# Nanobody edits at the surface of a PemK/MazF family toxin

The binder covers a surface of strands, adjoining loops and a short stretch of helix, where aromatic and aliphatic side chains lie among lysines, arginines and a few glutamates. This surface belongs to a PemK/MazF family toxin from a type II toxin-antitoxin system of Bacillaceae, and the binder is a nanobody (VHH). All complex structures here are predictions, and each effect on binding is computed from them rather than measured.

Target sequence: MKNKRGEIWYLEINGKRRPVVIISNDNMVVELDRLVATVTSQKARNEFDVVLEDWEKAGLTKPSVVRCSKINTVHYKELLYKIGKLQEQDLERVIKTIRSYF

Starting nanobody: QVQLQESGGGLVQAGGSLRLSCTTSGFTSRFGFISWFRQAPGEEREFVGAIDINGDDTDYADSVKGRFTISRDNAKNTFYLQMNSLKTEDTAVYYCARPIMLDDGDFKLVWGQGTQVTVSS

Structure prediction before any mutation:
Amino acid sequence: MKNKRGEIWYLEINGKRRPVVIISNDNMVVELDRLVATVTSQKARNEFDVVLEDWEKAGLTKPSVVRCSKINTVHYKELLYKIGKLQEQDLERVIKTIRSYF
Amino acid sequence: QVQLQESGGGLVQAGGSLRLSCTTSGFTSRFGFISWFRQAPGEEREFVGAIDINGDDTDYADSVKGRFTISRDNAKNTFYLQMNSLKTEDTAVYYCARPIMLDDGDFKLVWGQGTQVTVSS
Repeated sequence: MKNKRGEIWYLEINGKRRPVVIISNDNMVVELDRLVATVTSQKARNEFDVVLEDWEKAGLTKPSVVRCSKINTVHYKELLYKIGKLQEQDLERVIKTIRSYF
Repeated sequence: QVQLQESGGGLVQAGGSLRLSCTTSGFTSRFGFISWFRQAPGEEREFVGAIDINGDDTDYADSVKGRFTISRDNAKNTFYLQMNSLKTEDTAVYYCARPIMLDDGDFKLVWGQGTQVTVSS
């Protein structure tokens, strides 16, 4: 299965490139689209930003944040290359925070 | 500095097989992914596949799925692209690449020099 939840990909939309983490449920077998949240090395701004504990094991080279309020739908072909994958603890925190945002 | 060097390219007849190598050095992290790309003359670089450096999670472009396999040798810091059932359309320069995060939090790919694969009919 391509583009699984928790994977960190480099995305290009409208000529801009940015790292994102896939947050959509893998159990939706036939979907061409993915929900993603923005990954950044900038500081957390509010309670809906998750500071990653295991950012190095996730394939990132700097302390990083998932902005759980910055959610986009993307076509799987817009995911250019895989950067890494969140560790389980960090993924659980991201999903919990996304749920609490709504 | 992270460096990647491809080797193993050459001329092969259609239907044949070839194995490329990507030797890595200078890594400060043992985590992340290594990707293979290819570029035919006059075309943009095209994703071929990727493998988790520390696991066995792989991904492939639809055009090569079932014919190409990516693997790794932990002891040698080397990644392989096994190409089977080669077609003339597979003729390209093949690159391995790894993303790195820049100081501003953006990403770029670090590329090898590339290795030429030519598939003749």

Numbering runs sequentially along each chain and follows no antibody scheme. At the start, CDR3 lies against target Y10, P19, L60 and I83, CDR1 meets target E56, K57 and K82, and framework F37 rests on target Y81. Each candidate is made from and compared with the parent, the best design so far.

## F31G + F33R

The CDR1 edits F31G + F33R leave predicted binding about the same. Glycine gives up the ring's packing on target E56 and K57, but the binder backbone at 30 and 31 now hydrogen-bonds to E56. Binder R33 bonds to the backbone of target K82 while bringing a positive charge close to that lysine. Gains and losses may cancel, and the parent stays.

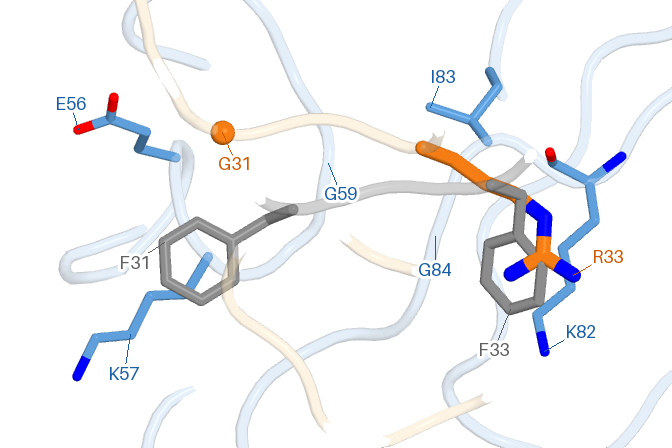
F31G + F33R near target E56, K57 and K82, with old side chains in gray, new ones in orange and target residues in blue. Throughout, dashed lines are the polar contacts of just the one model drawn; the text goes by what most predictions agree on, which may be fewer bonds.

## F31E + F107W

Pairing F31E in CDR1 with F107W in CDR3 is disfavored by the calculation. In the parent, F31 lies on target E56 and K57, and F107 sits among target Y10, P19, L60 and I83. The candidate has no reliable placement, so repulsion from E56 and crowding by tryptophan are only possible causes. Neither edit is kept.

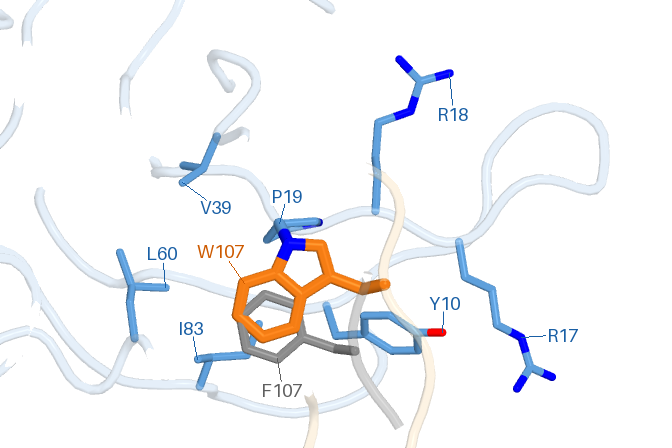
F107W with target Y10, P19, L60 and I83.

## S35R + D104I

With S35R in CDR1 and D104I in CDR3, the nanobody is predicted to bind more weakly. Binder S35 only grazes target Y81, as D104 does target S41, Q42 and K62. Added bulk at 35 or a lost negative charge near K62 could be responsible, but the modelled complex is too uncertain to tell. The parent is unchanged.

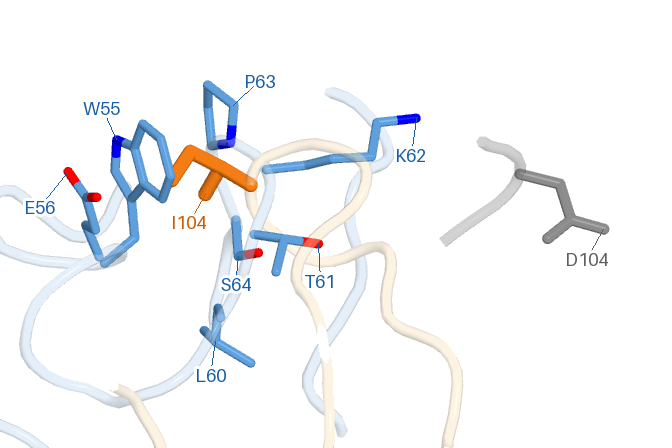
D104I laid onto the parent's pose, with target L60, T61, K62 and P63.

## F107L

The single CDR3 edit F107L makes little difference to computed binding. Leucine keeps the packing on target Y10, P19 and I83 but loses L60 and the backbone hydrogen bond to Y10. Elsewhere, binder F47 reaches target Y81, binder M101 reaches P19, and the backbone of binder L102 bonds to target S41. An aromatic ring appears dispensable here, although the candidate does not replace the parent.

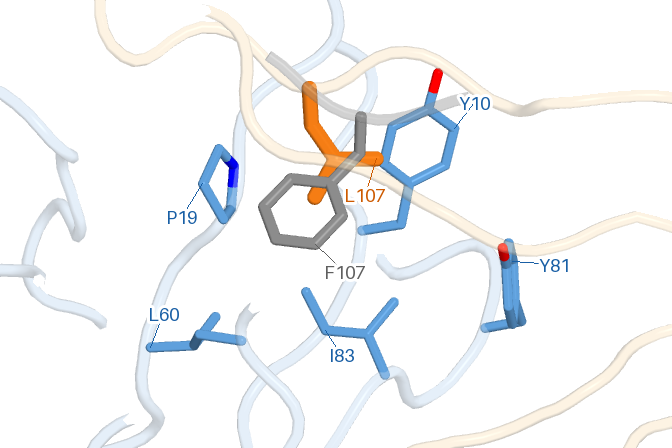
F107L among target Y10, P19, L60, Y81 and I83.

## F31L + D104A

Computed binding goes down with F31L in CDR1 plus D104A in CDR3. The pair removes the ring that lies on target E56 and K57 and an acid at the fringe of target K62. No dependable pose emerges to show which loss matters, and both edits are dropped.

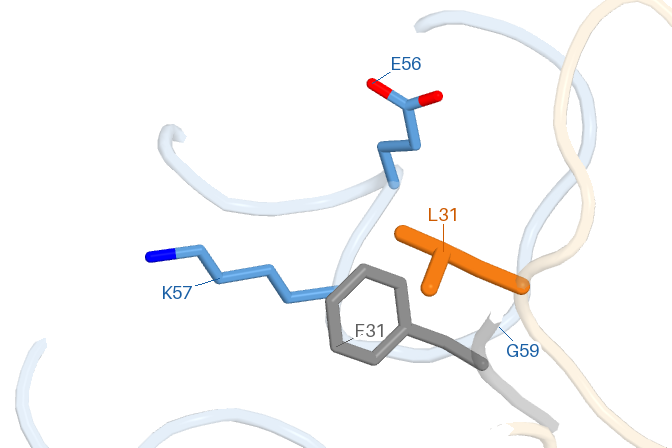
F31L beside target E56, K57 and G59.

## D52E + F107L

Combining D52E in CDR2 with F107L in CDR3 is favored by the calculation. Binder L107 again sits against target Y10, P19 and I83. Binder F47 gains target Y81, binder M101 gains target T40, and the L102 backbone bonds to target S41.

Because F107L alone is neutral, the gain seems to need D52E, by itself or together with the leucine. Neither acid at 52 holds a consistent contact with the target, so the contacts leave its role unexplained. This candidate becomes the parent.

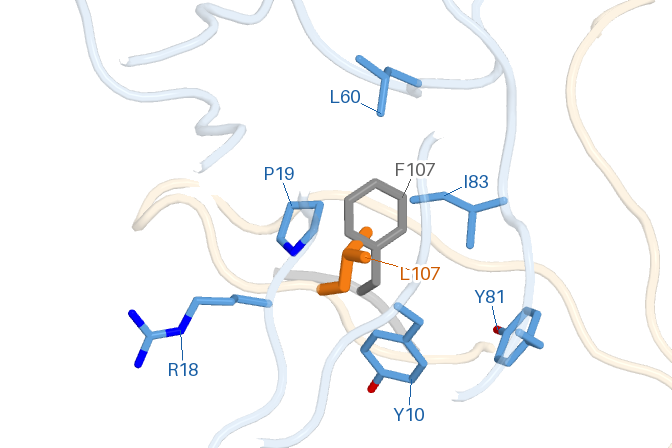
F107L with target Y10, R18, P19 and I83.

## L107F + L109F

The CDR3 pair L107F + L109F is level with the parent by the score. Phenylalanine at 107 covers the same target residues as leucine: Y10, P19 and I83. At 109 the ring keeps target Y81 but gives up Y10, while binder I100 picks up target T61. The larger side chains bring no evident net benefit together and are not adopted.

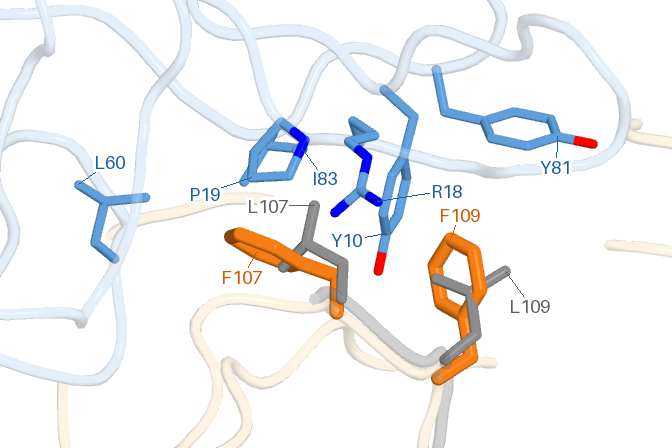
L107F + L109F near target Y10, P19, Y81 and I83.

## S29F + F31Y

Predicted binding is stronger with S29F + F31Y in CDR1. Binder Y31 lies on target E56 and K57 as phenylalanine does, while F29 loses the serine's hydrogen bond to E56 and finds no stable partner. In CDR3, D106 gains packing on target K16 and D103 loses a backbone bond to target Q42. A tyrosine hydroxyl may suit the charged helix surface, but the contacts do not clearly account for the gain. Both edits carry forward.

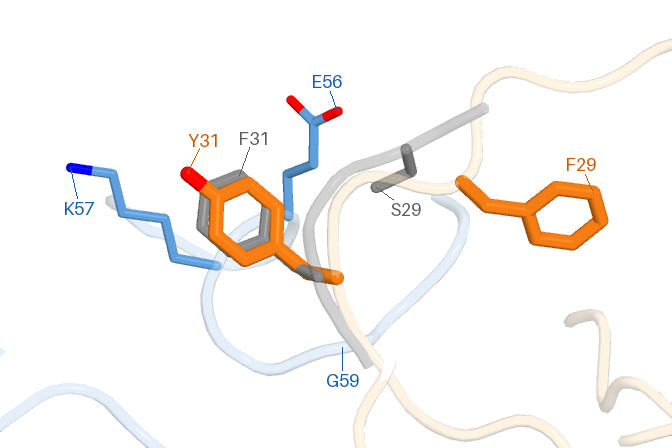
S29F + F31Y with target E56, K57 and G59.

## L102M

L102M in CDR3 leaves computed binding essentially unchanged. Either residue hydrogen-bonds to target S41 through its backbone, which may explain why one flexible hydrophobic side chain can stand in for another. Binder D103 regains its bond to target Q42, and binder D106 leaves target K16. The parent keeps leucine.

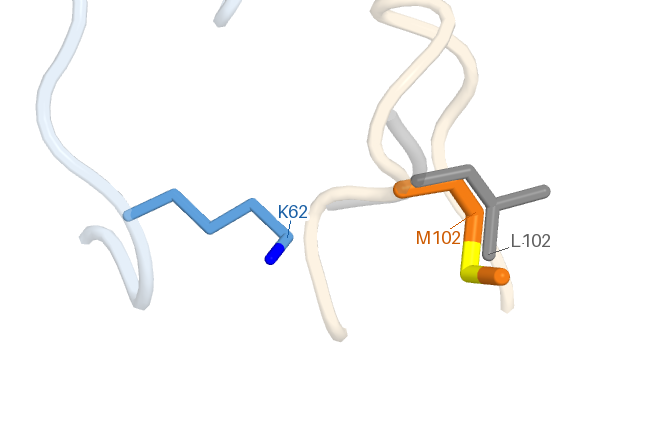
L102M beside target K62.

## Y31F + D59I

The candidate carrying Y31F in CDR1 and D59I in CDR2 is inferior by the score. The ring at 31 still rests on target E56 and K57, whereas position 59 trades a salt bridge with target K2 for packing on target K82. The broken charge pair is a plausible cause, though the missing hydroxyl may also count. Neither edit is retained.

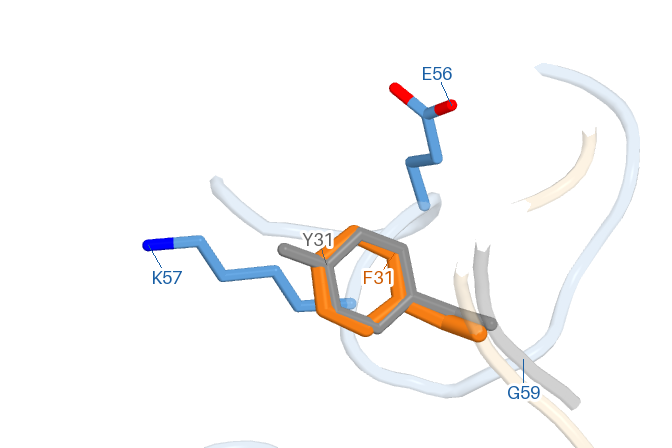
Y31F next to target E56, K57 and G59.

## F33Y

The calculation is indifferent to F33Y in CDR1. Tyrosine preserves the packing on target K82, I83 and G84 and adds a hydrogen bond to K82, while binder F29 reaches target T61. The new bond may only repay the cost of taking polar groups out of water. The parent stands.

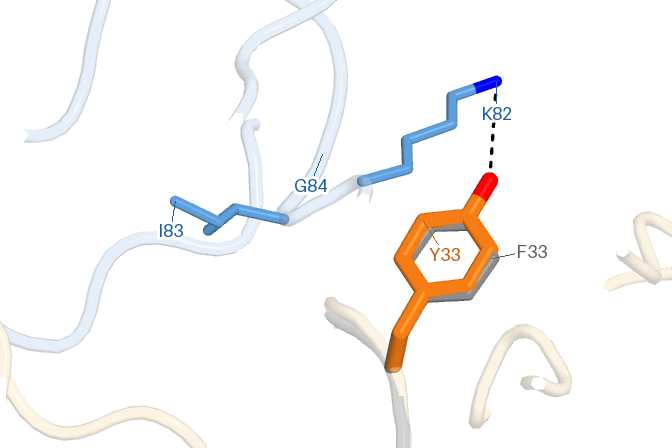
F33Y against target K82, I83 and G84.

## Y31P + P99A

Y31P in CDR1 with P99A in CDR3 makes predicted binding much weaker. The parent's Y31 covers target E56 and K57, and its P99 touches target I83; the candidate cannot be placed with confidence. Adding one proline and removing another could reshape both loops, beyond any loss of packing. The pair is discarded.

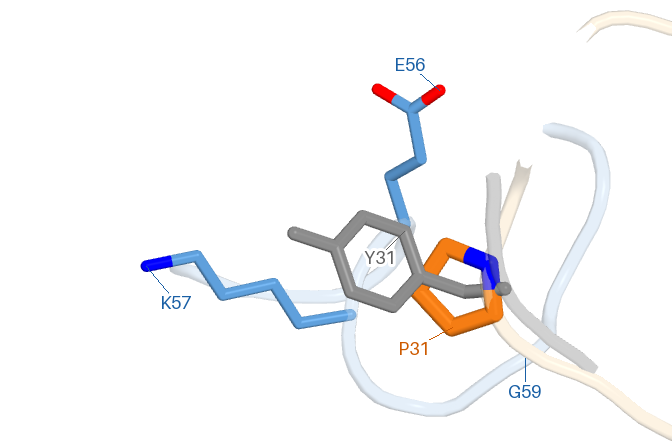
Y31P near target E56, K57 and G59.

## M101H + D106A

The CDR3 edits M101H + D106A lower computed binding. Binder M101 spreads across target P19, T40, S41, L60 and K62, whereas histidine retains only S41 and the backbone bond to target T61. Alanine at 106 loses target K16 and merely brushes R17. Binder G105 also loses its backbone bond to S41, although binder L107 gains one to target Y10. A rigid, polar ring probably fits the methionine's site poorly, but the two effects are not separated. Both edits are set aside.

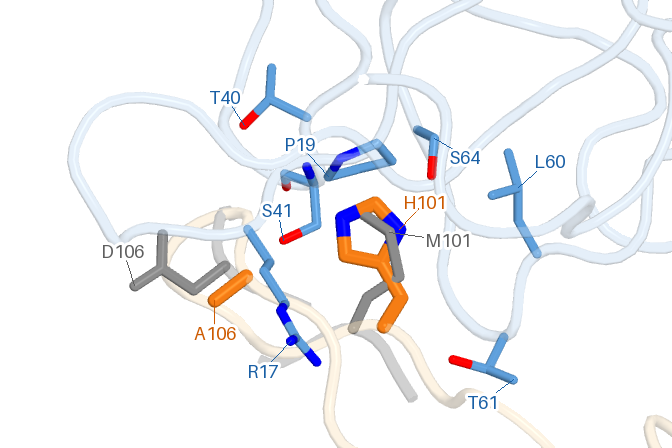
M101H + D106A with target R17, P19, T40, S41 and L60.

## P99L

With P99L alone in CDR3, the nanobody is predicted to bind more tightly. Proline reaches only target I83, while leucine extends to target Y10 and Y81 as well, probably filling this hydrophobic patch more fully. Releasing the proline's constraint may also help the loop settle: binder D106 shifts from target K16 to R17, bonding to its backbone, and the D103 backbone bonds to target S41. Binder F33 loses target G84. L99 passes into the new parent.

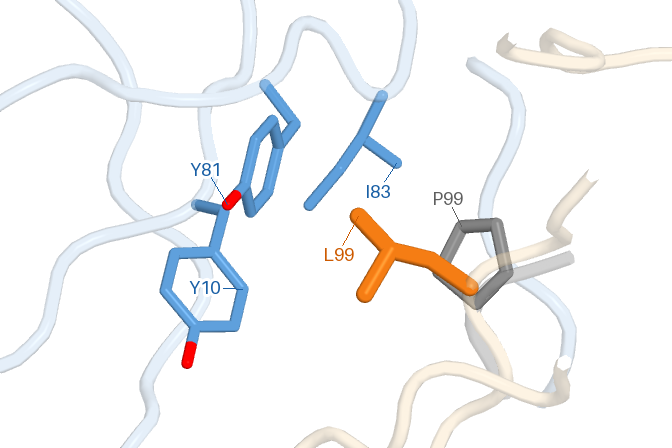
P99L among target Y10, Y81 and I83.

## L102Y

L102Y in CDR3 is strongly disfavored by the calculation. Its own backbone bond to target S41 survives, but binder G105 loses its bond to S41 and binder D106 no longer lies against target R17. Since methionine is tolerated here in an earlier parent, the bulky, rigid ring may be disturbing the neighbouring part of the loop. Leucine stays.

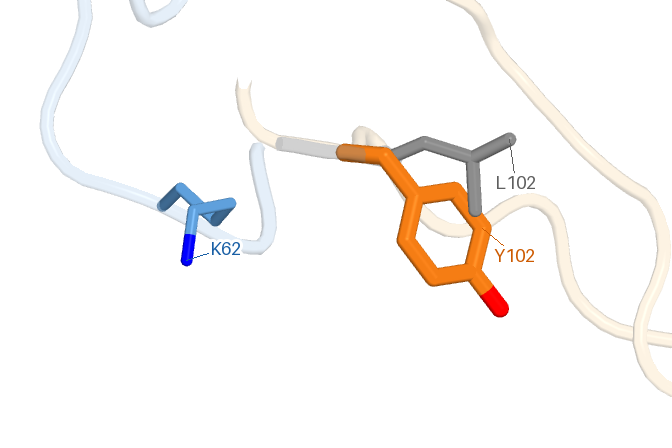
L102Y beside target K62.

## F33A + L109F

Computed binding goes up sharply with F33A in CDR1 plus L109F in CDR3. Alanine largely withdraws from target K82 and I83, and binder E52 now settles against target K82 and G84. At 109, a glancing contact with target Y81 becomes packing between aromatic residues.

Removing the ring at 33 may make room for E52 while F109 secures Y81. L109F brings no gain in its earlier pairing and F33A is untested alone, so the credit belongs to the pair. Both enter the parent.

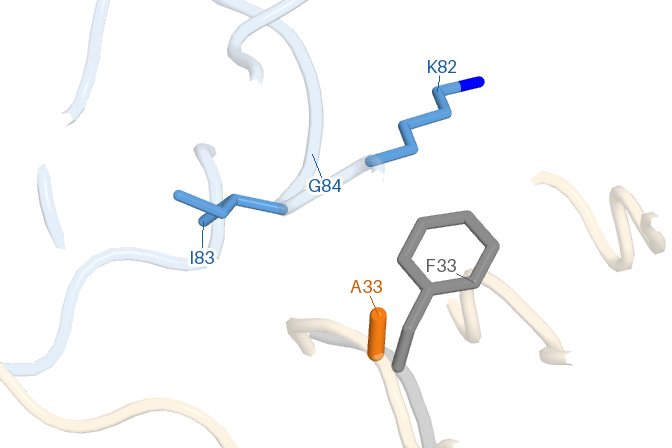
F33A with target K82, I83 and G84.

## G105K + F109L

The CDR3 pair G105K + F109L is far inferior by the score. In the parent, the G105 backbone bonds to target R18 and S41, and F109 leans on target Y81. The candidate yields no trustworthy pose. Lysine could crowd the turn and repel R18, and leucine could loosen the hold on Y81. Neither edit is taken up.

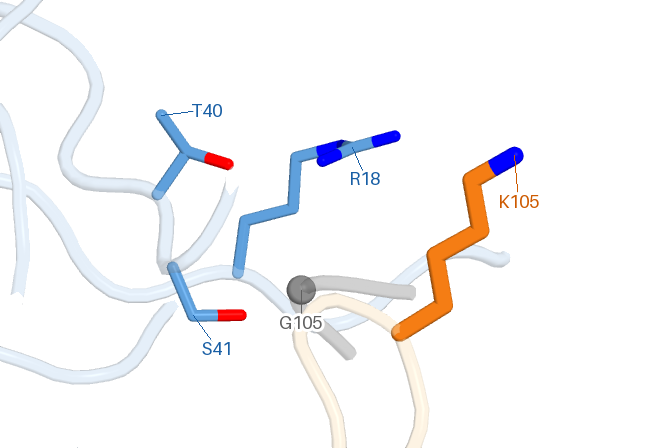
G105K near target R18, T40 and S41.

## D106S

Predicted binding is weaker with D106S in CDR3. The aspartate forms salt bridges with target R17 and R18, lies against R17 and hydrogen-bonds to its backbone. Serine scarcely reaches either arginine, and a new backbone bond from binder D104 to R18 does not make up the difference. This basic patch appears to favor a carboxylate, and D106 is retained.

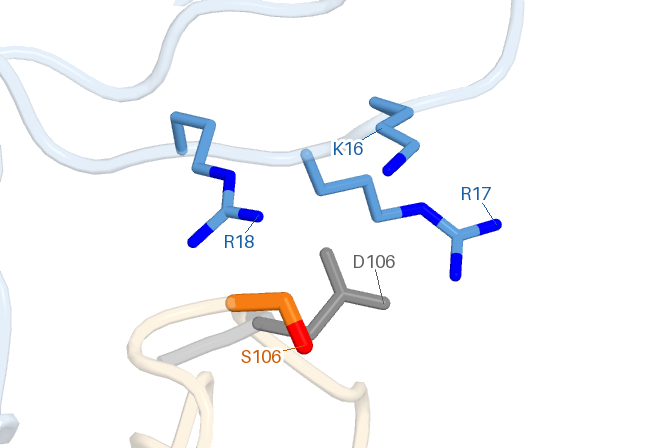
D106S with target K16, R17 and R18.

## The resulting design and the target's preferences

The best design carries S29F + F31Y + F33A + D52E + P99L + F107L + L109F and is predicted to bind much more tightly than the starting nanobody, with a confidently modelled interface.

Final sequence: QVQLQESGGGLVQAGGSLRLSCTTSGFTFRYGAISWFRQAPGEEREFVGAIEINGDDTDYADSVKGRFTISRDNAKNTFYLQMNSLKTEDTAVYYCARLIMLDDGDLKFVWGQGTQVTVSS

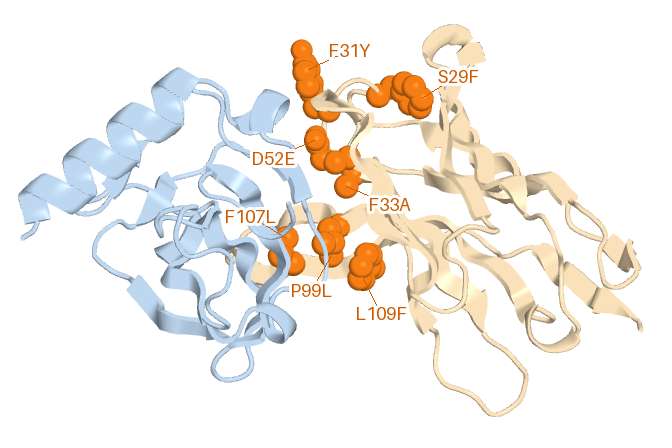
The whole final complex, with the target in pale blue, the binder in pale orange and side chains that differ from the start as orange spheres.

The predictions favor hydrophobic cover of target Y10, P19, Y81 and I83. Binder L99 and L107 supply aliphatic packing, with phenylalanine also tolerated at 107, while F37, F47 and F109 gather around Y81. Flexible M101 spans target P19, T40 and L60, and the binder backbone at 101, 102, 105 and 107 hydrogen-bonds to target T61, S41, R18 and R17.

Around this core, the favored design sets acids against basic target residues: D106 with R17 and R18, D103 with K62, D57 with K82 and D59 with K2. It also places binder Y31 on the helix at target E56 and K57, and combines a small residue at 33 with E52 and F109.

The calculation argues most directly against tyrosine at binder position 102 and loss of the acid at 106. Evidence from paired edits also cautions against proline at 31, lysine at 105, tryptophan at 107, and replacing M101 or D59.